User: How can a nanobody cover exposed hydrophobic side chains while satisfying the charged groups beside them? That is the problem at this largely helical site on a transgelin-2-like protein from Lytechinus.

Target: MASRPRGYGMNADLTDKKDAKFDPDLATEAFEWIAAVLETGPPESQELASSVGPVIAEKDVHVPLKDGVVLCHLINVIRPGSVKQINSSKMAFKQMENIGNFLGGCENLGISKVELFQTVDLYEANNIPQVIILQFKKKFQ

Starting nanobody: QVQLVESGGGLVQAGGSLRLSCAASGSILSKYATGWYRQAPGKQRELVAAILRNGKKEYADSVKGRFTLSRDNAKNTVYLQMNSLKPEDTAVYYCNVQDQNSYWGQGTQVTVSS

A model of the two together, with the target as the first chain:
């Protein structure tokens, strides 16, 4: 019995408890996949590939994805025309519209609603693990 | 499954007021952000005003100071009070809710005569 798994011996408090199911390695793998897909697209999607980096904490998923722009470009590389207009506005509702348009594109690709995250799961960081599970689980299958 | 019904549109003279209502099935308006869009003939649909889950309100610059959002969670209804109306406010007004899907109402016509 050579070693224990690293990184999972958490002593929970209320803050740590909400992070209990977040897996940084899974999230890093998902982000590597996102970056690779963006690199195969047009120049504007290629430029976004550098905005998704290594993941250590939920904020490393939340911050780059919050405005929905990366996700909209992702679905447009996978299926061109899935999102017809991507908002660059700082208004919260316009950023949530981007996320909703991405989720609509996912549904049009055949991903069921029960597998999709809700807009607030990402925008308000209410369930970042659910965001990561969707992208990894459904990427090119 | 989500149904949104707009009402309160009509014809009004410039300087007048209207109150639009967006009624939703279920209690979804307390759970999700709600936005009002408008679309004039030949123009792109534009966001006019939005109310976030926490009650924070956002307005397009063109309507700030003239339009006021409110939400009545007991009635599952969002209101858009439109004061000092101008002919350029003439449009079909749509209610929109953002969650996993984007839900839209059928729209209500607002016509502002000079």
């Amino acid at each position: 019995m050579a070693s224990r798994p690293r990184g999972y011996g958490m002593n929970a408090d209320l803050t740590d408890k909400k992070d209990a199911k977040f897996d940084p390695d899974l999230a890093t793998e998902a982000f590597e996949w996102i970056a690779a897909v963006l690199e195969t697209g047009p120049p504007e999607s290629q430029e976004l590939a550098s905005s998704v980096g290594p993941v250590i904490a939920e904020k490393d998923v939340h911050v780059p994805l919050k405005d929905g722009v990366v996700l909209c470009h992702l679905i447009n590389v996978i299926r061109p025309g899935s999102v017809k207009q991507i908002n660059s506005s700082k208004m919260a509702f316009k950023q949530m519209e981007n996320i909703g348009n991405f989720l609509g594109g996912c549904e049009n690709l055949g991903i069921s609603k029960v597998e999709l995250f809700q807009t607030v799961d990402l925008y308000e960081a209410n369930n970042i693990p659910q965001v990561i599970i969707l992208q990894f689980k459904k990427k090119f299958q | 499954q989500v149904q949104l019904v707009e009402s309160g549109g009509g014809l009004v003279q410039a300087g007048g007021s209207l109150r639009l209502s967006c009624a939703a099935s279920g209690s979804i308006l307390s759970k999700y952000a709600t936005g009002w869009y408008r679309q004039a003939p030949g123009k792109q649909r534009e966001l006019v005003a939005a109310i976030l889950r926490n009650g924070k309100k956002e307005y397009a610059d063109s309507v700030k100071g003239r339009f006021t959002l409110s939400r009545d969670n007991a009635k599952n209804t969002v209101y858009l009070q439109m004061n000092s109306l101008k002919p350029e406010d003439t449009a079909v007004y749509y209610c929109n809710v953002q969650d996993q899907n984007s839900y839209w109402g059928q729209g209500t016509q607002v016509t502002v005569s000079s």

Model: It needs a close fit, and partners for the polar groups it buries. All structures and binding effects here are computed, not measured. Numbering runs sequentially along each chain, without an antibody scheme.

User: Binder A33, in CDR1, packs against target F93 and M96. Would an A33->F mutant lose grip?

Model: Yes, its predicted grip loosens greatly. No reliable pose emerges, probably because the ring needs more room than alanine's methyl group.

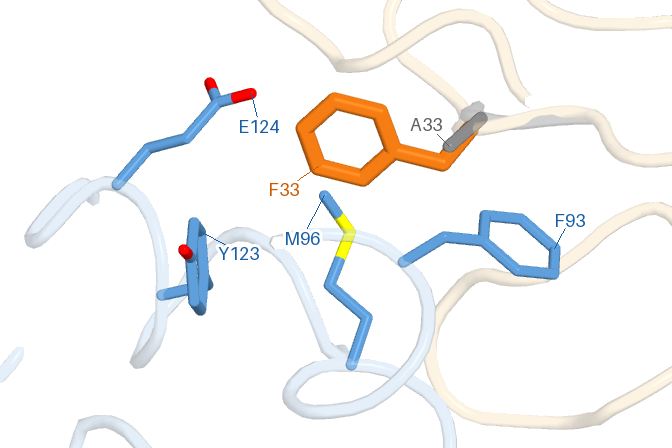
A33->F laid onto the earlier pose, with the old side chain gray, the new one orange, and target F93, M96, Y123 and E124 blue. Dashes in these pictures mark polar contacts in a single prediction; the text counts only contacts that most of the models share.

User: Binder E58, in CDR2, lies against target M91 and A92 and hydrogen-bonds to the backbone of A92 and F93. Assess whether E58->D damages binding.

Model: It does; predicted binding suffers badly, with no dependable pose. Aspartate keeps the charge but is a carbon shorter, so it may not reach that backbone.

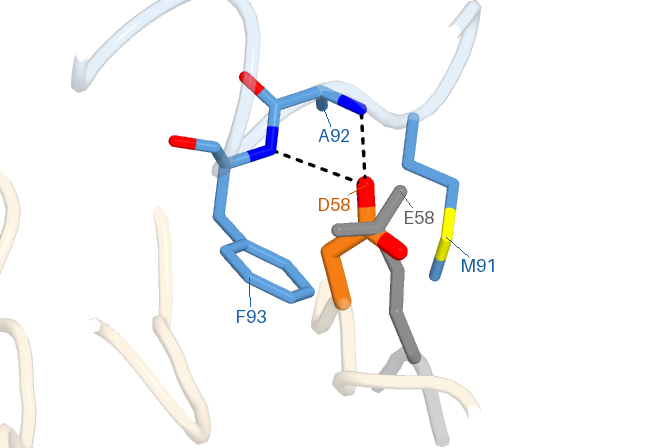
E58->D beside target M91, A92 and F93.

User: Binder K57, in CDR2, has no steady contact, while Q98, in CDR3, rests on target F93 and E97. What's the likely effect of K57->I with Q98->L?

Model: A predicted loss in binding. I57 makes no lasting contact either, and L98 meets target M96 instead. The pose shifts, parting binder N96 from target F93 and breaking binder D99's backbone bond to target T119. That may explain the loss, though neither substitution is isolated.

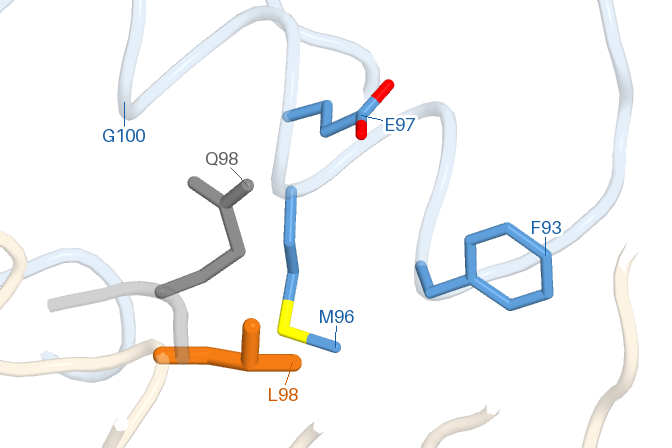
Q98->L among target F93, M96, E97 and G100.

User: Does E58->R, replacing the glutamate that bonds to the target backbone, weaken or strengthen the grip?

Model: It weakens the predicted grip severely, leaving the placement uncertain. Arginine is longer and donates hydrogen bonds, whereas the backbone NH groups here presumably need an acceptor.

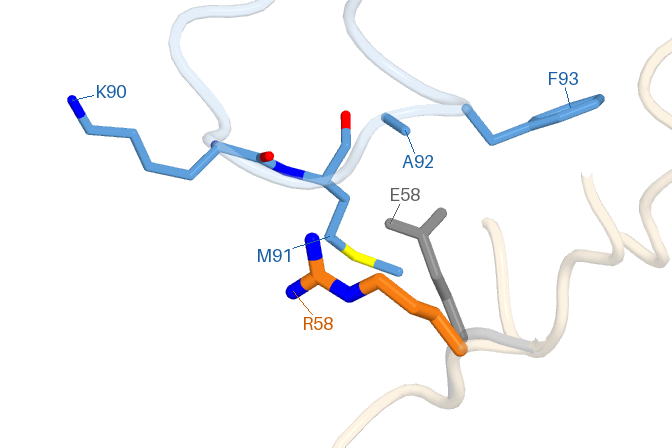
E58->R laid onto the earlier pose, near target K90, M91, A92 and F93.

User: Binder R53, in CDR2, touches target V120 and forms a salt bridge with E124. Does R53->M, together with Q98->P at the contact with target F93 and E97, bind more tightly or more loosely?

Model: More tightly in the prediction, making this the running best. M53 lies against target M96, V120 and E124. P98 covers target F93, M96 and E97, and its backbone bonds to T119. Binder D99 trades its backbone bond for side-chain bonds to target T119, and framework Y37 adds packing on target E97, although binder N96 and Q100 lose packing. Covering more hydrophobic surface may outweigh the lost salt bridge, but the credit cannot be divided.

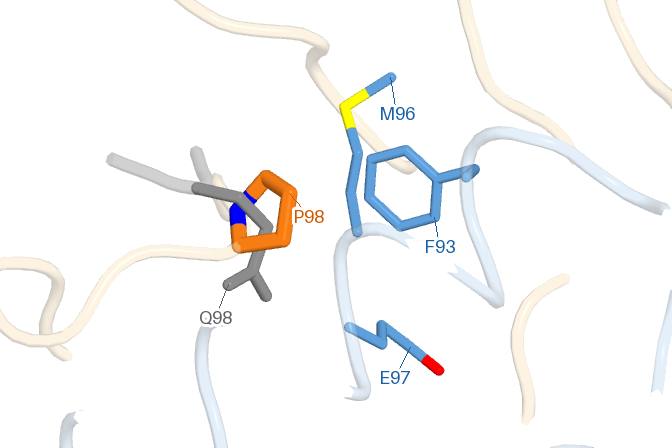
Q98->P by target F93, M96 and E97, with the old binder laid onto the new pose.

User: Alongside those P98 contacts, binder N101 in CDR3 now hydrogen-bonds to target K113. If we make P98->R and N101->G, do we lose affinity?

Model: Yes, predicted affinity falls. R98 keeps the packing and forms a salt bridge with target E97, but its backbone bond to target T119 is gone. Binder Y37 loses its hold on E97, and G101 has no stable partner. Arginine may compete with Y37, though either substitution could be responsible.

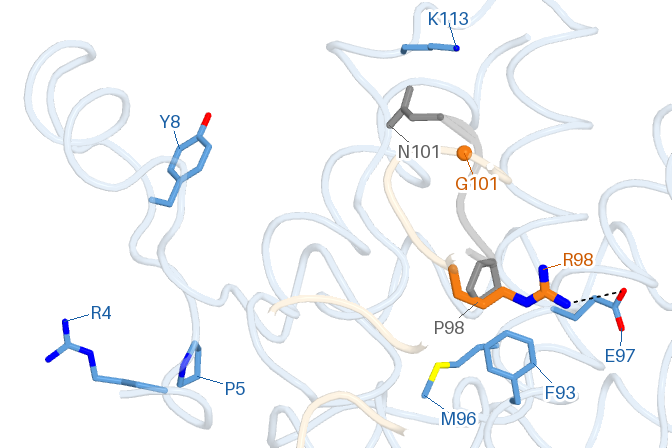
P98->R and N101->G, with target residues including F93, M96, E97 and K113.

User: Binder Y103, at the end of CDR3, only grazes target K113. Would Y103->W lose grip?

Model: Yes, the modelled grip loosens. W103 finds no steady contact, and binder Y37 stops packing on target E97. The effect may be indirect, through the loop's shape.

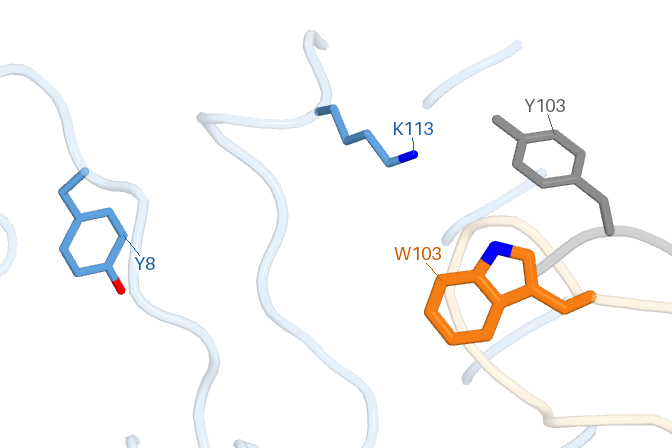
Y103->W near target Y8 and K113.

User: Binder E58 still packs on target M91 and A92 and bonds to the backbone there. Assess whether E58->L damages binding.

Model: It does; computed binding drops steeply, without a trustworthy pose. Leucine could pack, but its side chain cannot hydrogen-bond. Together with aspartate and arginine, this suggests a need for an acceptor at glutamate's reach.

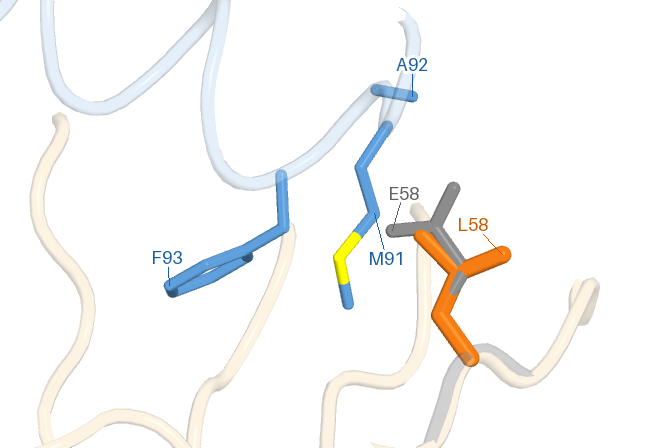
E58->L laid onto the earlier pose, beside target M91, A92 and F93.

User: What's the likely effect of P98->L alone, where proline covers target F93, M96 and E97 and bonds to T119 through its backbone?

Model: Binding is predicted to weaken. Leucine packs on the same residues, but positions 98 and 99 lose their hydrogen bonds to target T119, and binder Y37 loses packing on target E97. Proline's restricted backbone probably shapes CDR3 in a way that glutamine, arginine and leucine do not.

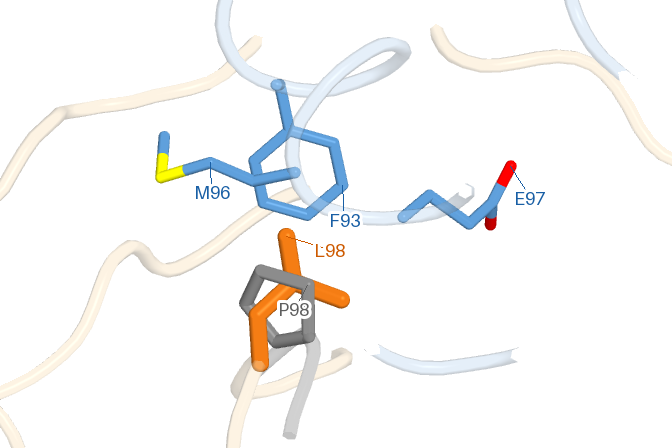
P98->L against target F93, M96 and E97.

User: Binder L52, in CDR2, sits against target A92 and F93. Does L52->F weaken or strengthen the grip?

Model: It weakens it sharply in the prediction. F52 keeps both partners and reaches target M96, but the pose moves. The added contact doesn't explain the loss; perhaps the ring pushes the binder out of a better fit.

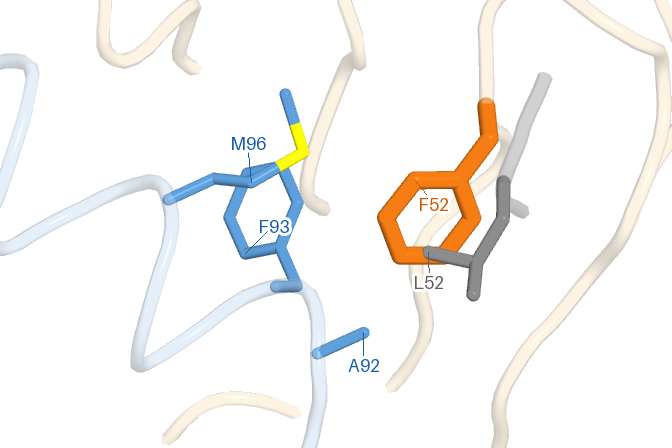
L52->F beside target A92, F93 and M96.

User: With Y103->G replacing the tyrosine that brushes target K113, does the mutant bind more tightly or more loosely?

Model: It is expected to bind more loosely. G103 has no lasting contact, and binder A33 and P98 both lose target M96. Since larger and smaller replacements each disturb contacts elsewhere, tyrosine may support the loop.

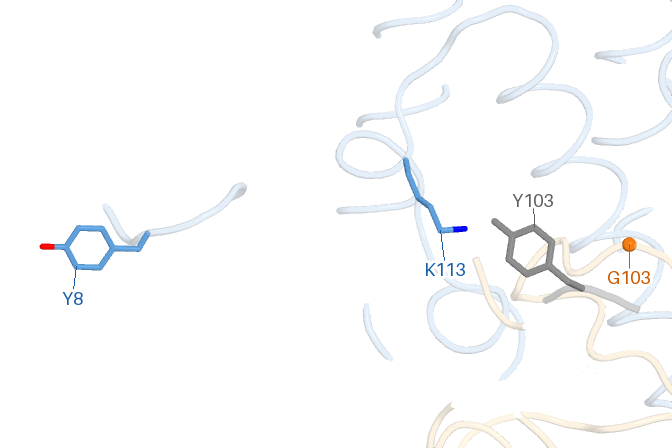
Y103->G near target Y8 and K113.

User: If we make N101->I, replacing the binder asparagine that bonds to target K113, do we lose affinity?

Model: No, predicted affinity rises, and this becomes the running best. The pose shifts, and isoleucine settles against the target's E97, G100 and N101. Target G100 has no side chain, which plausibly leaves helix surface open to a branched hydrocarbon.

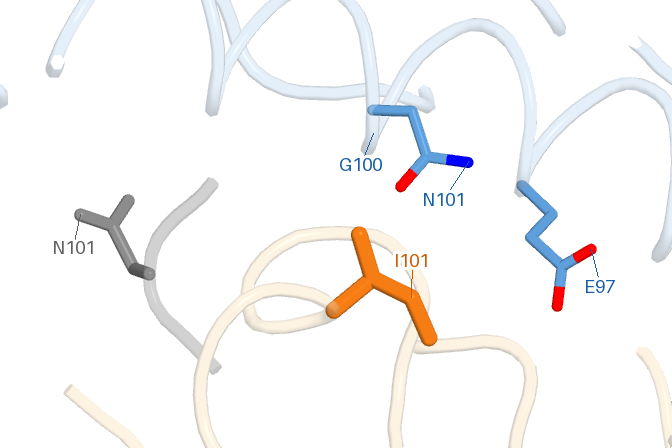
N101->I by target E97, G100 and N101, with the old binder laid onto the new pose.

User: Binder D99, in CDR3, packs on target T119 and bonds to its side chain and backbone. Would D99->Q lose grip?

Model: Yes, the predicted grip loosens greatly. Q99 bonds to target Q118 and holds T119 only through its own backbone. The pose shifts, and although binder Y32 and Q100 gain contacts, L52 and I101 lose packing. The short carboxylate seems better suited to anchoring the loop.

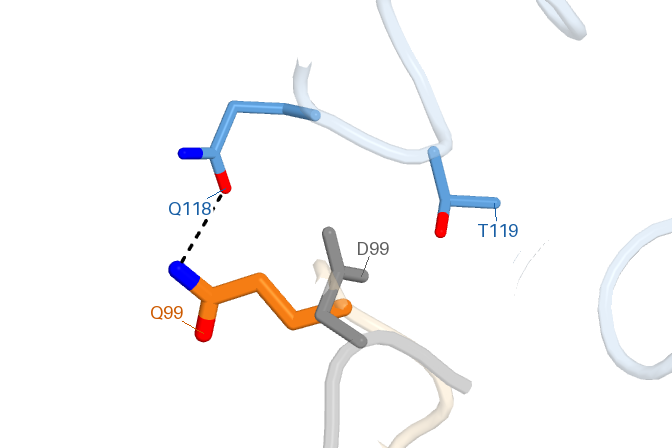
D99->Q beside target Q118 and T119.

User: Binder A33 touches target F93 and M96, and D99 holds target T119. Assess whether A33->I with D99->Y damages binding.

Model: It does; modelled binding suffers heavily, and no credible pose is found. Crowding at 33 or losing the carboxylate at 99 would each fit earlier mutants, but their effects cannot be separated here.

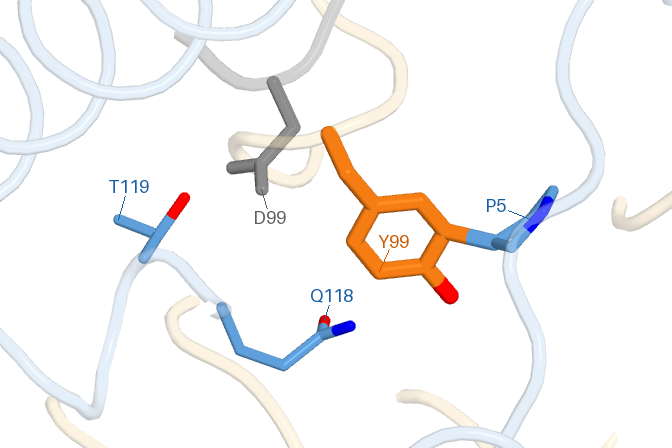
D99->Y near target P5, Q118 and T119.

User: Binder Q100, in CDR3, has no steady contact in the running best. What's the likely effect of Q100->G?

Model: A predicted gain in binding, so it is carried forward. The pose shifts, and the new glycine forms a backbone-to-backbone hydrogen bond with the target's own G100. Binder P98 regains target E97 and T119, and D99 bonds to target K113, though D99 and I101 give up some earlier packing. Removing the side chain probably lets the loop approach the helix closely.

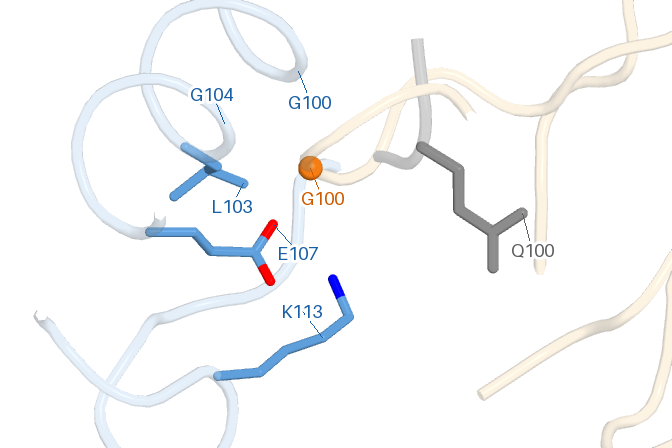
Q100->G among target G100, L103, G104, E107 and K113, with the old binder laid onto the new pose.

User: Which design is best overall?

Model: The one carrying R53->M, Q98->P, Q100->G and N101->I. It has a confident modelled interface and is predicted to bind far better than the start.

Its sequence: QVQLVESGGGLVQAGGSLRLSCAASGSILSKYATGWYRQAPGKQRELVAAILMNGKKEYADSVKGRFTLSRDNAKNTVYLQMNSLKPEDTAVYYCNVPDGISYWGQGTQVTVSS

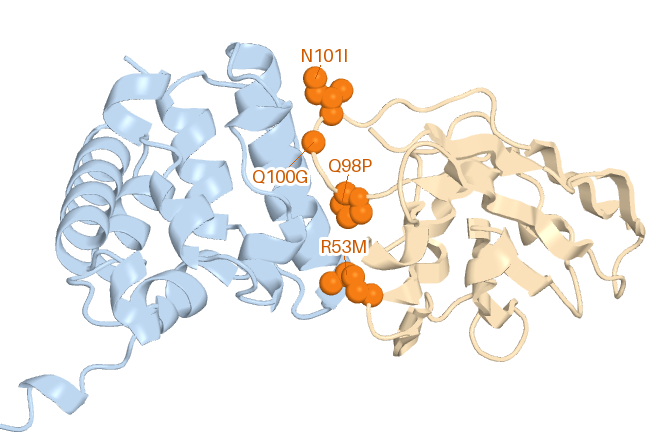
The final complex, with the target pale blue, the binder pale orange and the changed side chains as orange spheres.

User: What does this target want from a binder?

Model: The predictions favor a snug enclosure of target F93 by binder A33, Y37, L47, A50, L52 and P98, with Y37 also bonding to target E97. Methionine suits position 53, over target M96 and V120, though it is never tested alone.

They favor glutamate at 58 for the backbone of target A92 and F93, and aspartate at 99 for target T119 and a salt bridge with K113. Around that aspartate, they favor rigid proline at 98, glycine at 100 against the helix, and isoleucine at 101, which ends up on target G104, E107 and N108.

They argue against extra bulk at 33 or 52, changing the reach or chemistry of either acidic anchor, and replacing P98 or Y103, even though that tyrosine hardly meets the target.